Interviewer: The target is the toxin RelE from Clostridia: MRWTVKWFPEAVDNLENLDKSERKKVLKAALKLETDPLRYGKPLGEKLGLDLVGLRKINIQRYRLIYLPKEETVFVAVVAVGKREGLRVYKTAAKRIAEYRELTNNELKKLAGLLK

The starting nanobody is: QVQLQESGGGLVQPGGSLRLSCAASGFTFSDSNMYWVRQAPEKGLEWVSTISANNNITYYKDSVKGRFTVSRDNAKNTLYLQMNSLKPEDAAQYYCAKQLIDGFFIDIYFLEGMYRGQGTQVTVSS

Predicted structure:
């Protein structure tokens, strides 16, 4: 089974701001999400007082790739990429996912090209 | 067939402003998320901004936040990018873009495969 991997726009900016060697490592890790995103990464849950339920992470040396798998649609959204510097990347991911989840069903249906 | 035509580029001094326009046809513009991407010489294609189908949701790369404003006029099938406080690093060919399959999220493996026009050149020099 092959999962579709797509990115929050702000996560694309995160990726573009990495130096070339780190960007390459992150992209290799993201490619592995196409095959087994529920086994490869680690679940986050309610980590460090943040609501990260449903999110998972991949450790890439000092970087973290935070993603949301949607098993029912075989779909992965990369939410954030950042250095492990305190809680910064996790706070960023929590904010982005909270804003996404605040979208109405109607707006999510307009975006549903990613979910179908 | 999807057609996108960018205009409004030019030569400006650092700190100057430009307003880019993109005329769209061949698809239901009001239902589509739209993107601005850019490419500097000898560099890859770079995401700049996203505006959702409803004009209430905009996103920007960090280096342009506060300086660039994306907007759309669905009655005119036109996408805009207001660029203020331009810097030399903003110099690039700018493209208005649409993903092959509509959606909020970006497929980075096909970033260069988005529908886009011929682009419009922005040059920033003293």
């Amino acid at each position: 089974m092959r999962w579709t991997v797509k990115w929050f726009p702000e996560a694309v900016d995160n990726l573009e701001n990495l130096d070339k060697s780190e960007r390459k490592k992150v992209l290799k890790a993201a490619l592995k999400l196409e095959t087994d995103p529920l086994r490869y990464g680690k679940p986050l849950g309610e980590k460090l007082g943040l609501d990260l339920v449903g999110l998972r992470k991949i450790n890439i040396q000092r970087y973290r790739l935070i993603y949301l798998p949607k098993e029912e649609t075989v779909f992965v959204a990369v939410v954030a990429v950042g250095k492990r510097e305190g809680l910064r990347v996790y706070k960023t991911a929590a904010k982005r996912i909270a804003e996404y989840r605040e979208l109405t069903n109607n707006e999510l249906k307009k975006l549903a090209g990613l979910l179908k | 067939q999807v057609q996108l035509q960018e205009s409004g580029g030019g030569l400006v001094q650092p700190g100057g402003s430009l307003r880019l326009s993109c005329a769209a046809s061949g698809f239901t513009f009001s239902d589509s998320n739209m993107y601005w991407v850019r490419q500097a010489p000898e560099k890859g294609l770079e995401w700049v901004s996203t505006i959702s189908a409803n004009n209430n949701i905009t996103y920007y790369k960090d280096s342009v936040k506060g300086r660039f404003t994306v907007s759309r006029d669905n009655a005119k099938n036109t996408l805009y990018l207001q660029m203020n406080s331009l810097k030399p690093e903003d110099a690039a060919q700018y493209y208005c873009a649409k993903q092959l399959i509509d959606g909020f999220f970006i497929d980075i493996y096909f970033l260069e495969g988005m529908y886009r026009g011929q682009g419009t050149q922005v040059t920033v020099s003293s």

Designer: Nothing here is measured in a lab; structures and outcomes alike are computed predictions.

Interviewer: Were the binder to carry aspartate in place of Gly103, numbering sequentially along the chain, how would it fare against the starting design?

Designer: Likely far better. This CDR3 glycine has no steady contact with the target, whereas aspartate forms a salt bridge with the target's Lys6, which probably explains the gain. The binder's Trp47 also settles against target Glu10, and its Asn55 gains a hydrogen bond to target Glu107. This variant becomes the incumbent.

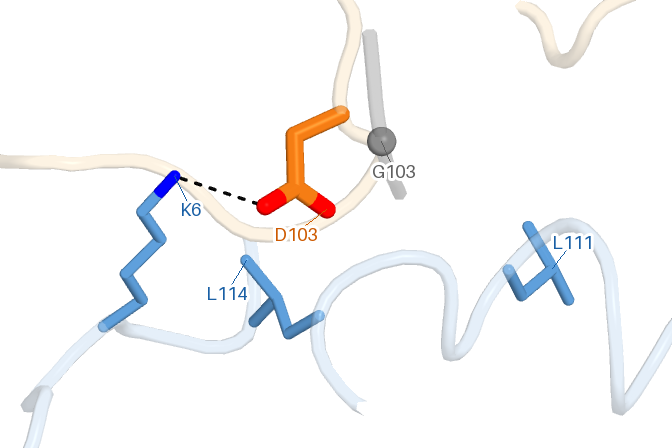
Aspartate in place of Gly103 near target Lys6, with the old side chain gray, the new one orange and target residues blue. Dashes in these pictures mark polar contacts in a single prediction; the text goes by what most predictions agree on, which may be fewer bonds.

Interviewer: Does histidine in place of Tyr59 improve binding?

Designer: No, predicted binding is far worse, so the incumbent stays. The CDR2 tyrosine only grazes the target's Glu10, while histidine rests against it and forms a hydrogen bond. That looks like a gain, so the contacts don't explain the result.

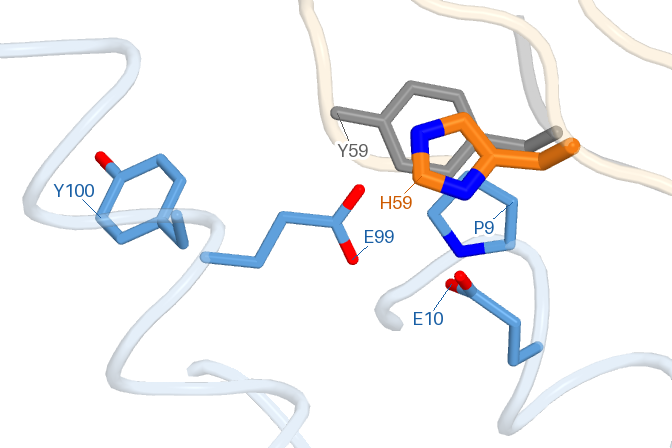
Histidine in place of Tyr59, with target Pro9, Glu10, Glu99 and Tyr100.

Interviewer: Is lysine in place of Asn55, together with valine in place of Ile108, favourable or unfavourable?

Designer: Unfavourable, by the prediction, and neither is kept. In CDR2, lysine gives up the hydrogen bond to target Glu107 and finds no steady partner. In CDR3, the smaller valine still meets target Trp7 but trades Leu27 for Val12 and Leu15. Either substitution could be responsible.

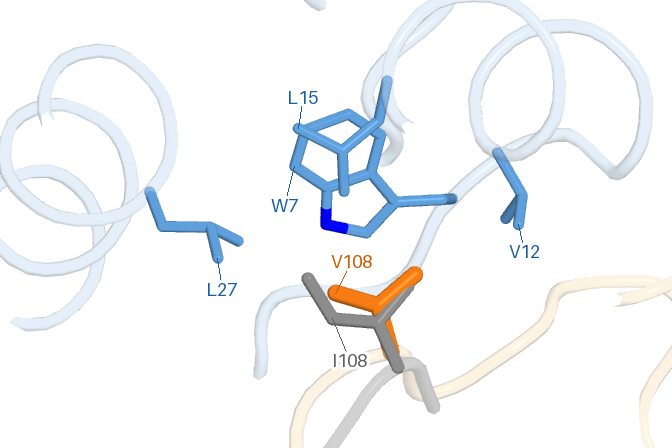
Valine in place of Ile108, with target Trp7, Val12, Leu15 and Leu27.

Interviewer: How would you describe the impact of methionine in place of Leu111?

Designer: Positive, most likely, and it joins the incumbent. The CDR3 leucine brushes the target's Glu16, and methionine lightly reaches Val12 as well. Its flexible, unbranched chain may fit this edge better, though such faint contacts are thin evidence. The gain comes even though binder Asn55 loses its hydrogen bond to target Glu107.

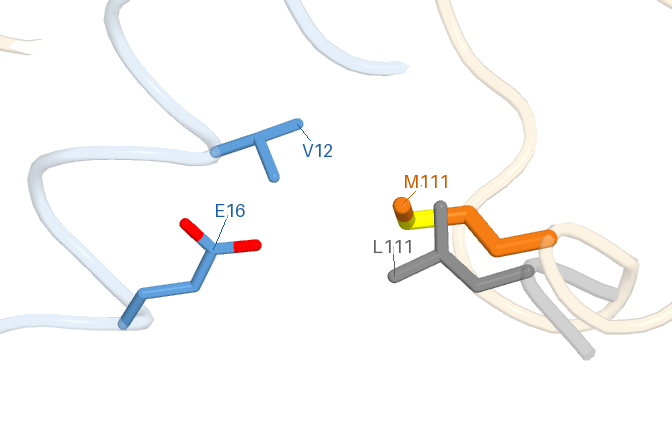
Methionine in place of Leu111, with target Val12 and Glu16.

Interviewer: Evaluate glutamate in place of Asn55: better binder, worse binder, or equivalent?

Designer: A far worse binder, as modelled, so asparagine stays. Its light touch on target Leu103 disappears, and binder Trp47 comes away from target Glu10. A negative charge may be unwelcome so near the target's Glu107.

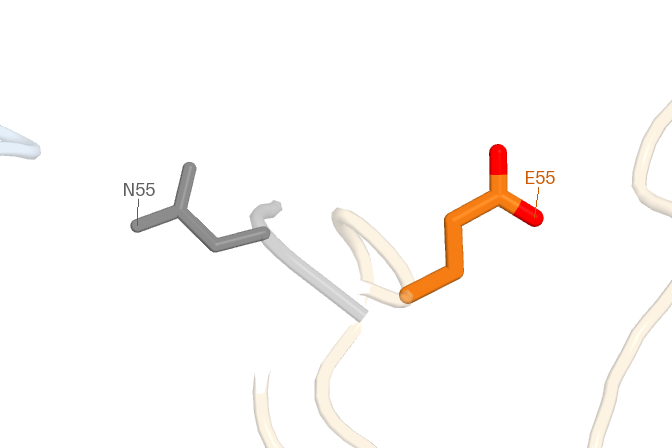
Glutamate in place of Asn55, with the old binder laid onto the new pose and no target residue close enough to draw.

Interviewer: Were the binder to carry glutamine in place of Asp107, how would it compare with the incumbent?

Designer: Likely far worse, and it is dropped. The CDR3 aspartate lies against the target's Lys6, while the glutamine variant cannot be placed reliably on the target. A short acidic side chain may suit that lysine, although no salt bridge is predicted between them.

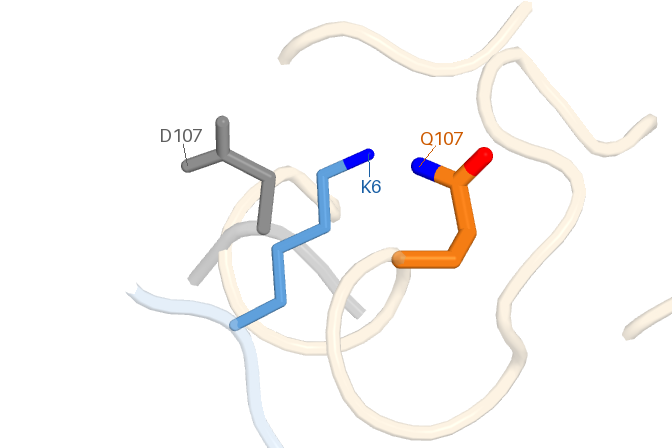
Glutamine in place of Asp107, laid onto the incumbent's pose beside target Lys6.

Interviewer: Does glutamate in place of Asp107, with methionine in place of Tyr109, improve binding?

Designer: No, the pair is predicted to make it far worse, so the incumbent stands. These CDR3 residues normally meet the target's Lys6 and Leu31, respectively, and the variant has no dependable pose. Glutamate keeps the charge but adds length, while methionine removes an aromatic ring. This round cannot separate their effects.

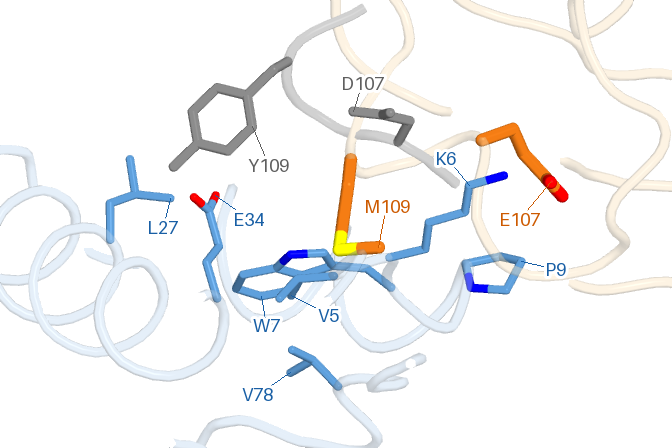
Glutamate in place of Asp107 and methionine in place of Tyr109, laid onto the incumbent's pose near target Lys6, Trp7, Leu27 and Glu34.

Interviewer: State whether methionine in place of Phe104, with arginine in place of Asp107, is favourable or unfavourable.

Designer: Strongly unfavourable in the prediction, and neither carries forward. In the incumbent's CDR3, Phe104 sits against target Phe8, Pro9 and Tyr100, and Asp107 against Lys6. The variant's placement is uncertain. Losing a ring among other rings could hurt, as could putting a positive charge beside a lysine.

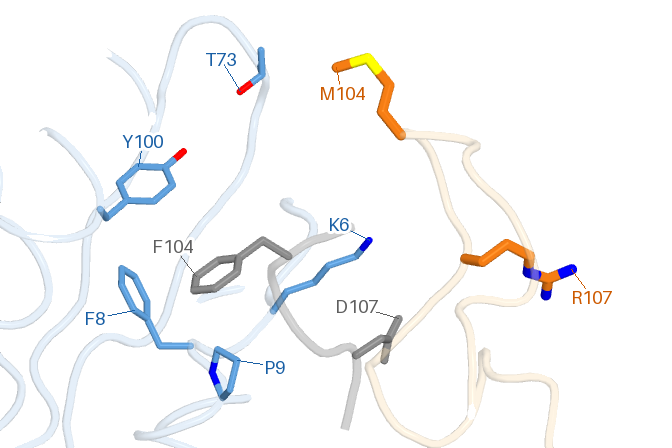
Methionine in place of Phe104 and arginine in place of Asp107, laid onto the incumbent's pose near target Lys6, Phe8, Pro9 and Tyr100.

Interviewer: What impact would you expect from phenylalanine in place of Met111?

Designer: Very negative, most likely, so methionine remains. Phenylalanine still skims target Glu16 but no longer Val12, and binder Asp107 loses contact with target Lys6. The rigid ring may disturb the CDR3 loop. Since methionine also outranks leucine, shape seems to matter more here than hydrophobicity alone.

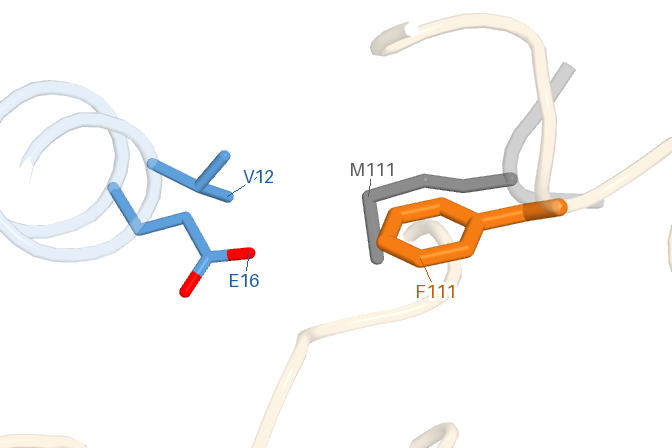
Phenylalanine in place of Met111, with target Val12 and Glu16.

Interviewer: Evaluate leucine in place of Ile106: better, worse, or equivalent?

Designer: Far worse, as computed, and isoleucine stays. This CDR3 residue forms a backbone-to-backbone hydrogen bond with the target's Trp7 and nestles against Pro9 and Val12. With leucine, no trustworthy arrangement emerges. The two side chains are the same size, but isoleucine branches next to the backbone, which may favour the extended shape that pairs with a target strand.

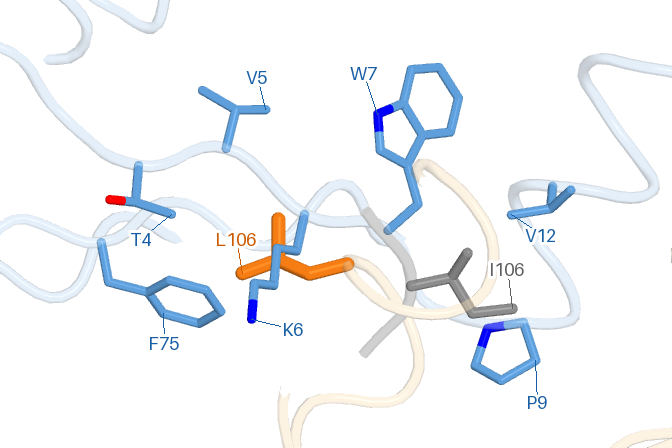
Leucine in place of Ile106, laid onto the incumbent's pose near target Lys6, Trp7, Pro9 and Val12.

Interviewer: How would the binder fare with glutamine in place of Ile108?

Designer: Likely far worse than the incumbent, which is retained. Glutamine keeps this CDR3 position against target Trp7 and even adds a hydrogen bond to it. However, binder Glu46 loses its packing with target Glu16, and binder Ile57 with target Leu103. The new bond may not repay the cost of moving a polar amide out of water into a hydrophobic spot.

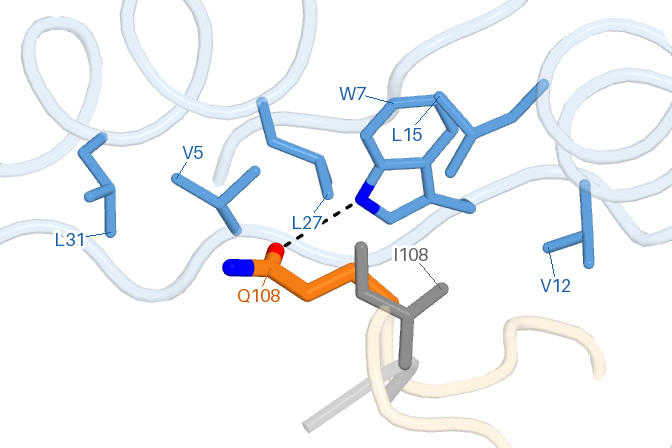
Glutamine in place of Ile108, with target Trp7, Val12, Leu15, Leu27 and Leu31.

Interviewer: Does leucine in place of Asn55, with asparagine in place of Gly113, improve binding?

Designer: Yes, the prediction improves, and both enter the incumbent. Where Asn55 only grazed the target's Leu103, leucine lightly touches Leu103, Asn106 and Glu107 along that helix. Position 113, in CDR3, has no steady target contact before or after. The visible change is in CDR2, but an effect on the CDR3 loop is also possible, so neither substitution earns the credit alone.

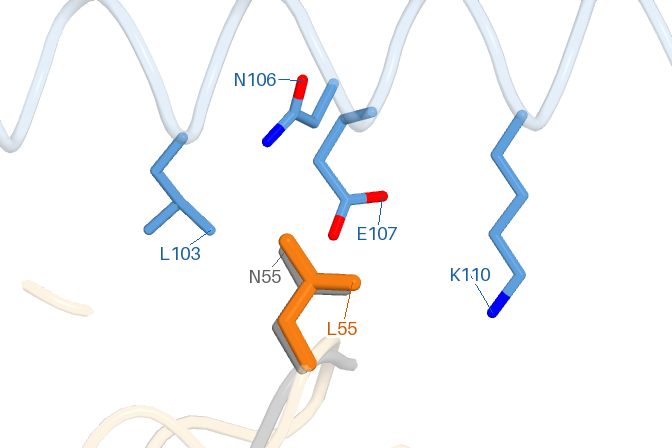
Leucine in place of Asn55, with target Leu103, Asn106, Glu107 and Lys110.

Interviewer: On this new incumbent, is leucine in place of Ile106 favourable or unfavourable?

Designer: Again predicted to be strongly unfavourable, and it is set aside. This time leucine keeps the backbone hydrogen bond to target Trp7 and the contacts with Pro9 and Val12, but the binder's pose shifts. The contacts alone don't explain the loss; perhaps the different branching fits only when the whole binder moves.

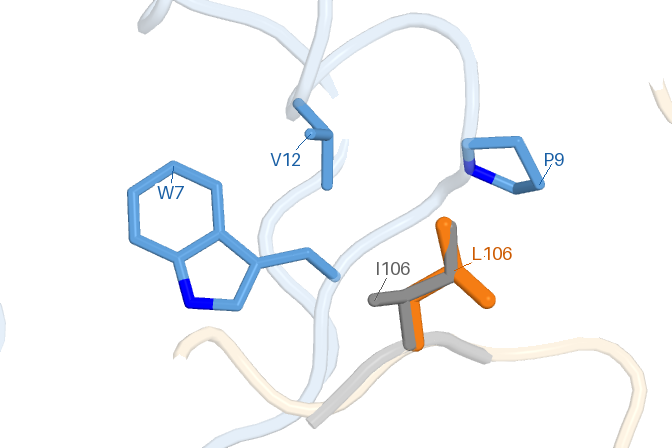
Leucine in place of Ile106, with target Trp7, Pro9 and Val12.

Interviewer: How would you describe the impact of glycine in place of Leu55, plus proline in place of Ile106?

Designer: Very negative, most likely, leaving the incumbent unchanged. The variant cannot be positioned with confidence. Proline has no backbone amide hydrogen and restricts the chain, so it could disrupt the pairing with target Trp7. Glycine removes the side chain that brushes the target helix around Leu103. Their shares of the loss are unknown.

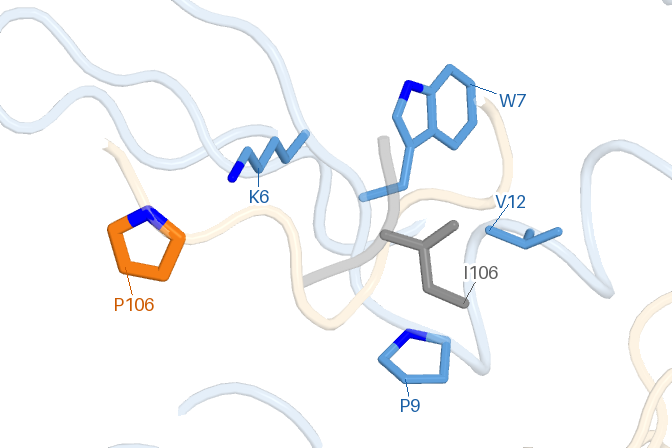
Proline in place of Ile106, laid onto the incumbent's pose near target Lys6, Trp7, Pro9 and Val12.

Interviewer: Evaluate lysine in place of Leu55, with glutamine in place of Phe105: better binder, worse binder, or equivalent?

Designer: A far worse binder is expected, so neither is adopted. In CDR3, Phe105 fits among the target's Lys6, Trp7, Phe8, Phe75, Ala77 and Tyr100, and the variant has no reliable pose. Glutamine seems a poor match for that largely hydrophobic patch. Still, lysine replaces Leu55 and its light helix contacts, and it was part of an earlier losing pair, so it may contribute.

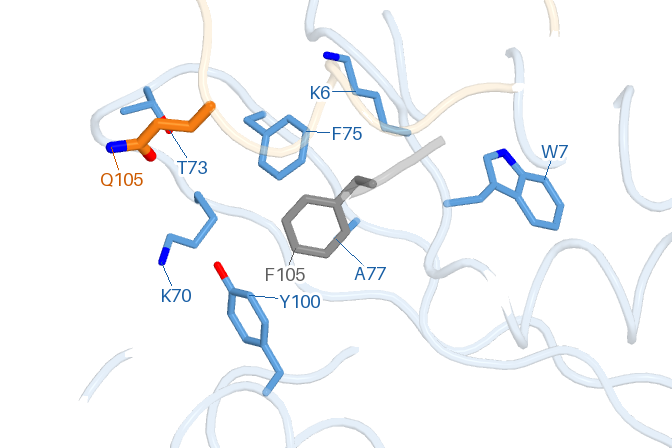
Glutamine in place of Phe105, laid onto the incumbent's pose near target Lys6, Trp7, Phe75, Ala77 and Tyr100.

Interviewer: Were the binder to carry serine in place of Asn54 and aspartate in place of Phe104, how would it fare?

Designer: Likely far worse, and the incumbent holds. Its Asn54, in CDR2, hydrogen-bonds to target Glu107, while Phe104 lies against target Pro9 and Tyr100. How the variant would sit is unresolved. Serine may be too short for that bond, and aspartate brings charge to a nonpolar contact, but this round isolates neither.

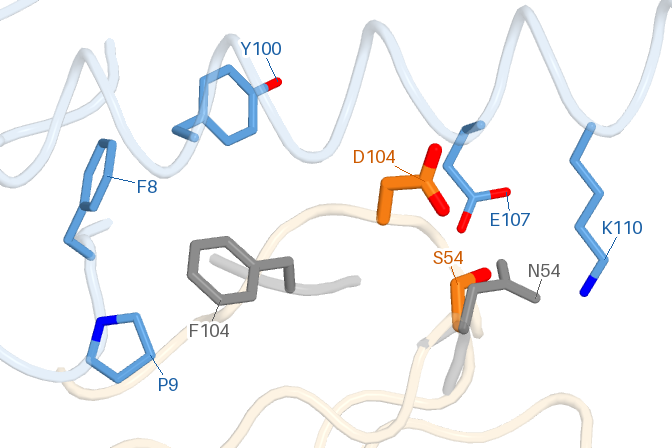
Serine in place of Asn54 and aspartate in place of Phe104, laid onto the incumbent's pose near target Phe8, Pro9, Tyr100 and Glu107.

Interviewer: Does arginine in place of Ile101 improve binding?

Designer: No, modelled binding is far worse, so isoleucine is kept. Neither side chain touches the target steadily, so the contacts offer no explanation. Isoleucine might help hold CDR3 in shape, but that is conjecture.

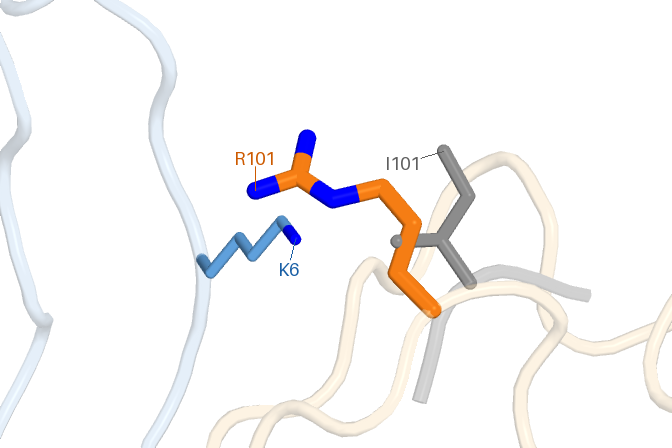
Arginine in place of Ile101, with target Lys6.

Interviewer: Which design ranks best overall?

Designer: The one with leucine in place of Asn55, aspartate in place of Gly103, methionine in place of Leu111 and asparagine in place of Gly113. It is predicted to bind far better than the start, with a confidently modelled interface.

Its sequence is: QVQLQESGGGLVQPGGSLRLSCAASGFTFSDSNMYWVRQAPEKGLEWVSTISANLNITYYKDSVKGRFTVSRDNAKNTLYLQMNSLKPEDAAQYYCAKQLIDDFFIDIYFMENMYRGQGTQVTVSS

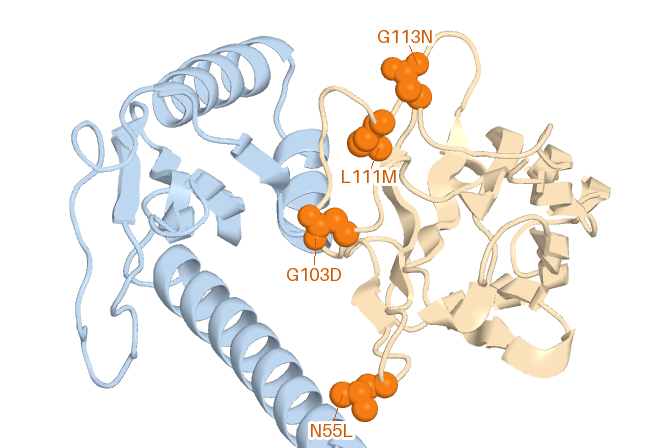
The whole final complex, with the target pale blue, the binder pale orange and the side chains that differ from the start as orange spheres.

Interviewer: What does this target want from a binder?

Designer: The predictions favour a hydrophobic CDR3 stretch along the target's Lys6 to Val12. That means aromatic rings at binder positions 104 and 105, isoleucine at 106 with its backbone paired to target Trp7, isoleucine at 108, and Tyr109 against target Leu31. The case for the rings rests on contacts and paired substitutions. Aspartates at binder positions 103 and 107 flank this core, both meeting target Lys6.

Around it, the binder's Asn54 and Ile57 meet target Glu107 and Leu103. In the framework, Trp47 lies against target Pro9, Glu10 and Asp13, while Lys61 forms salt bridges with target Asp13 and Glu16, and Lys65 with Glu10. At the edges, the predictions prefer methionine at binder position 111, and leucine at 55 together with asparagine at 113.

They disfavour glutamate at 55, histidine at 59, arginine at 101, leucine at 106, glutamine at 107 or 108, and phenylalanine at 111. Above all, they favour preserving the close fit of CDR3, where even a similar side chain or an added hydrogen bond can come with a large predicted loss.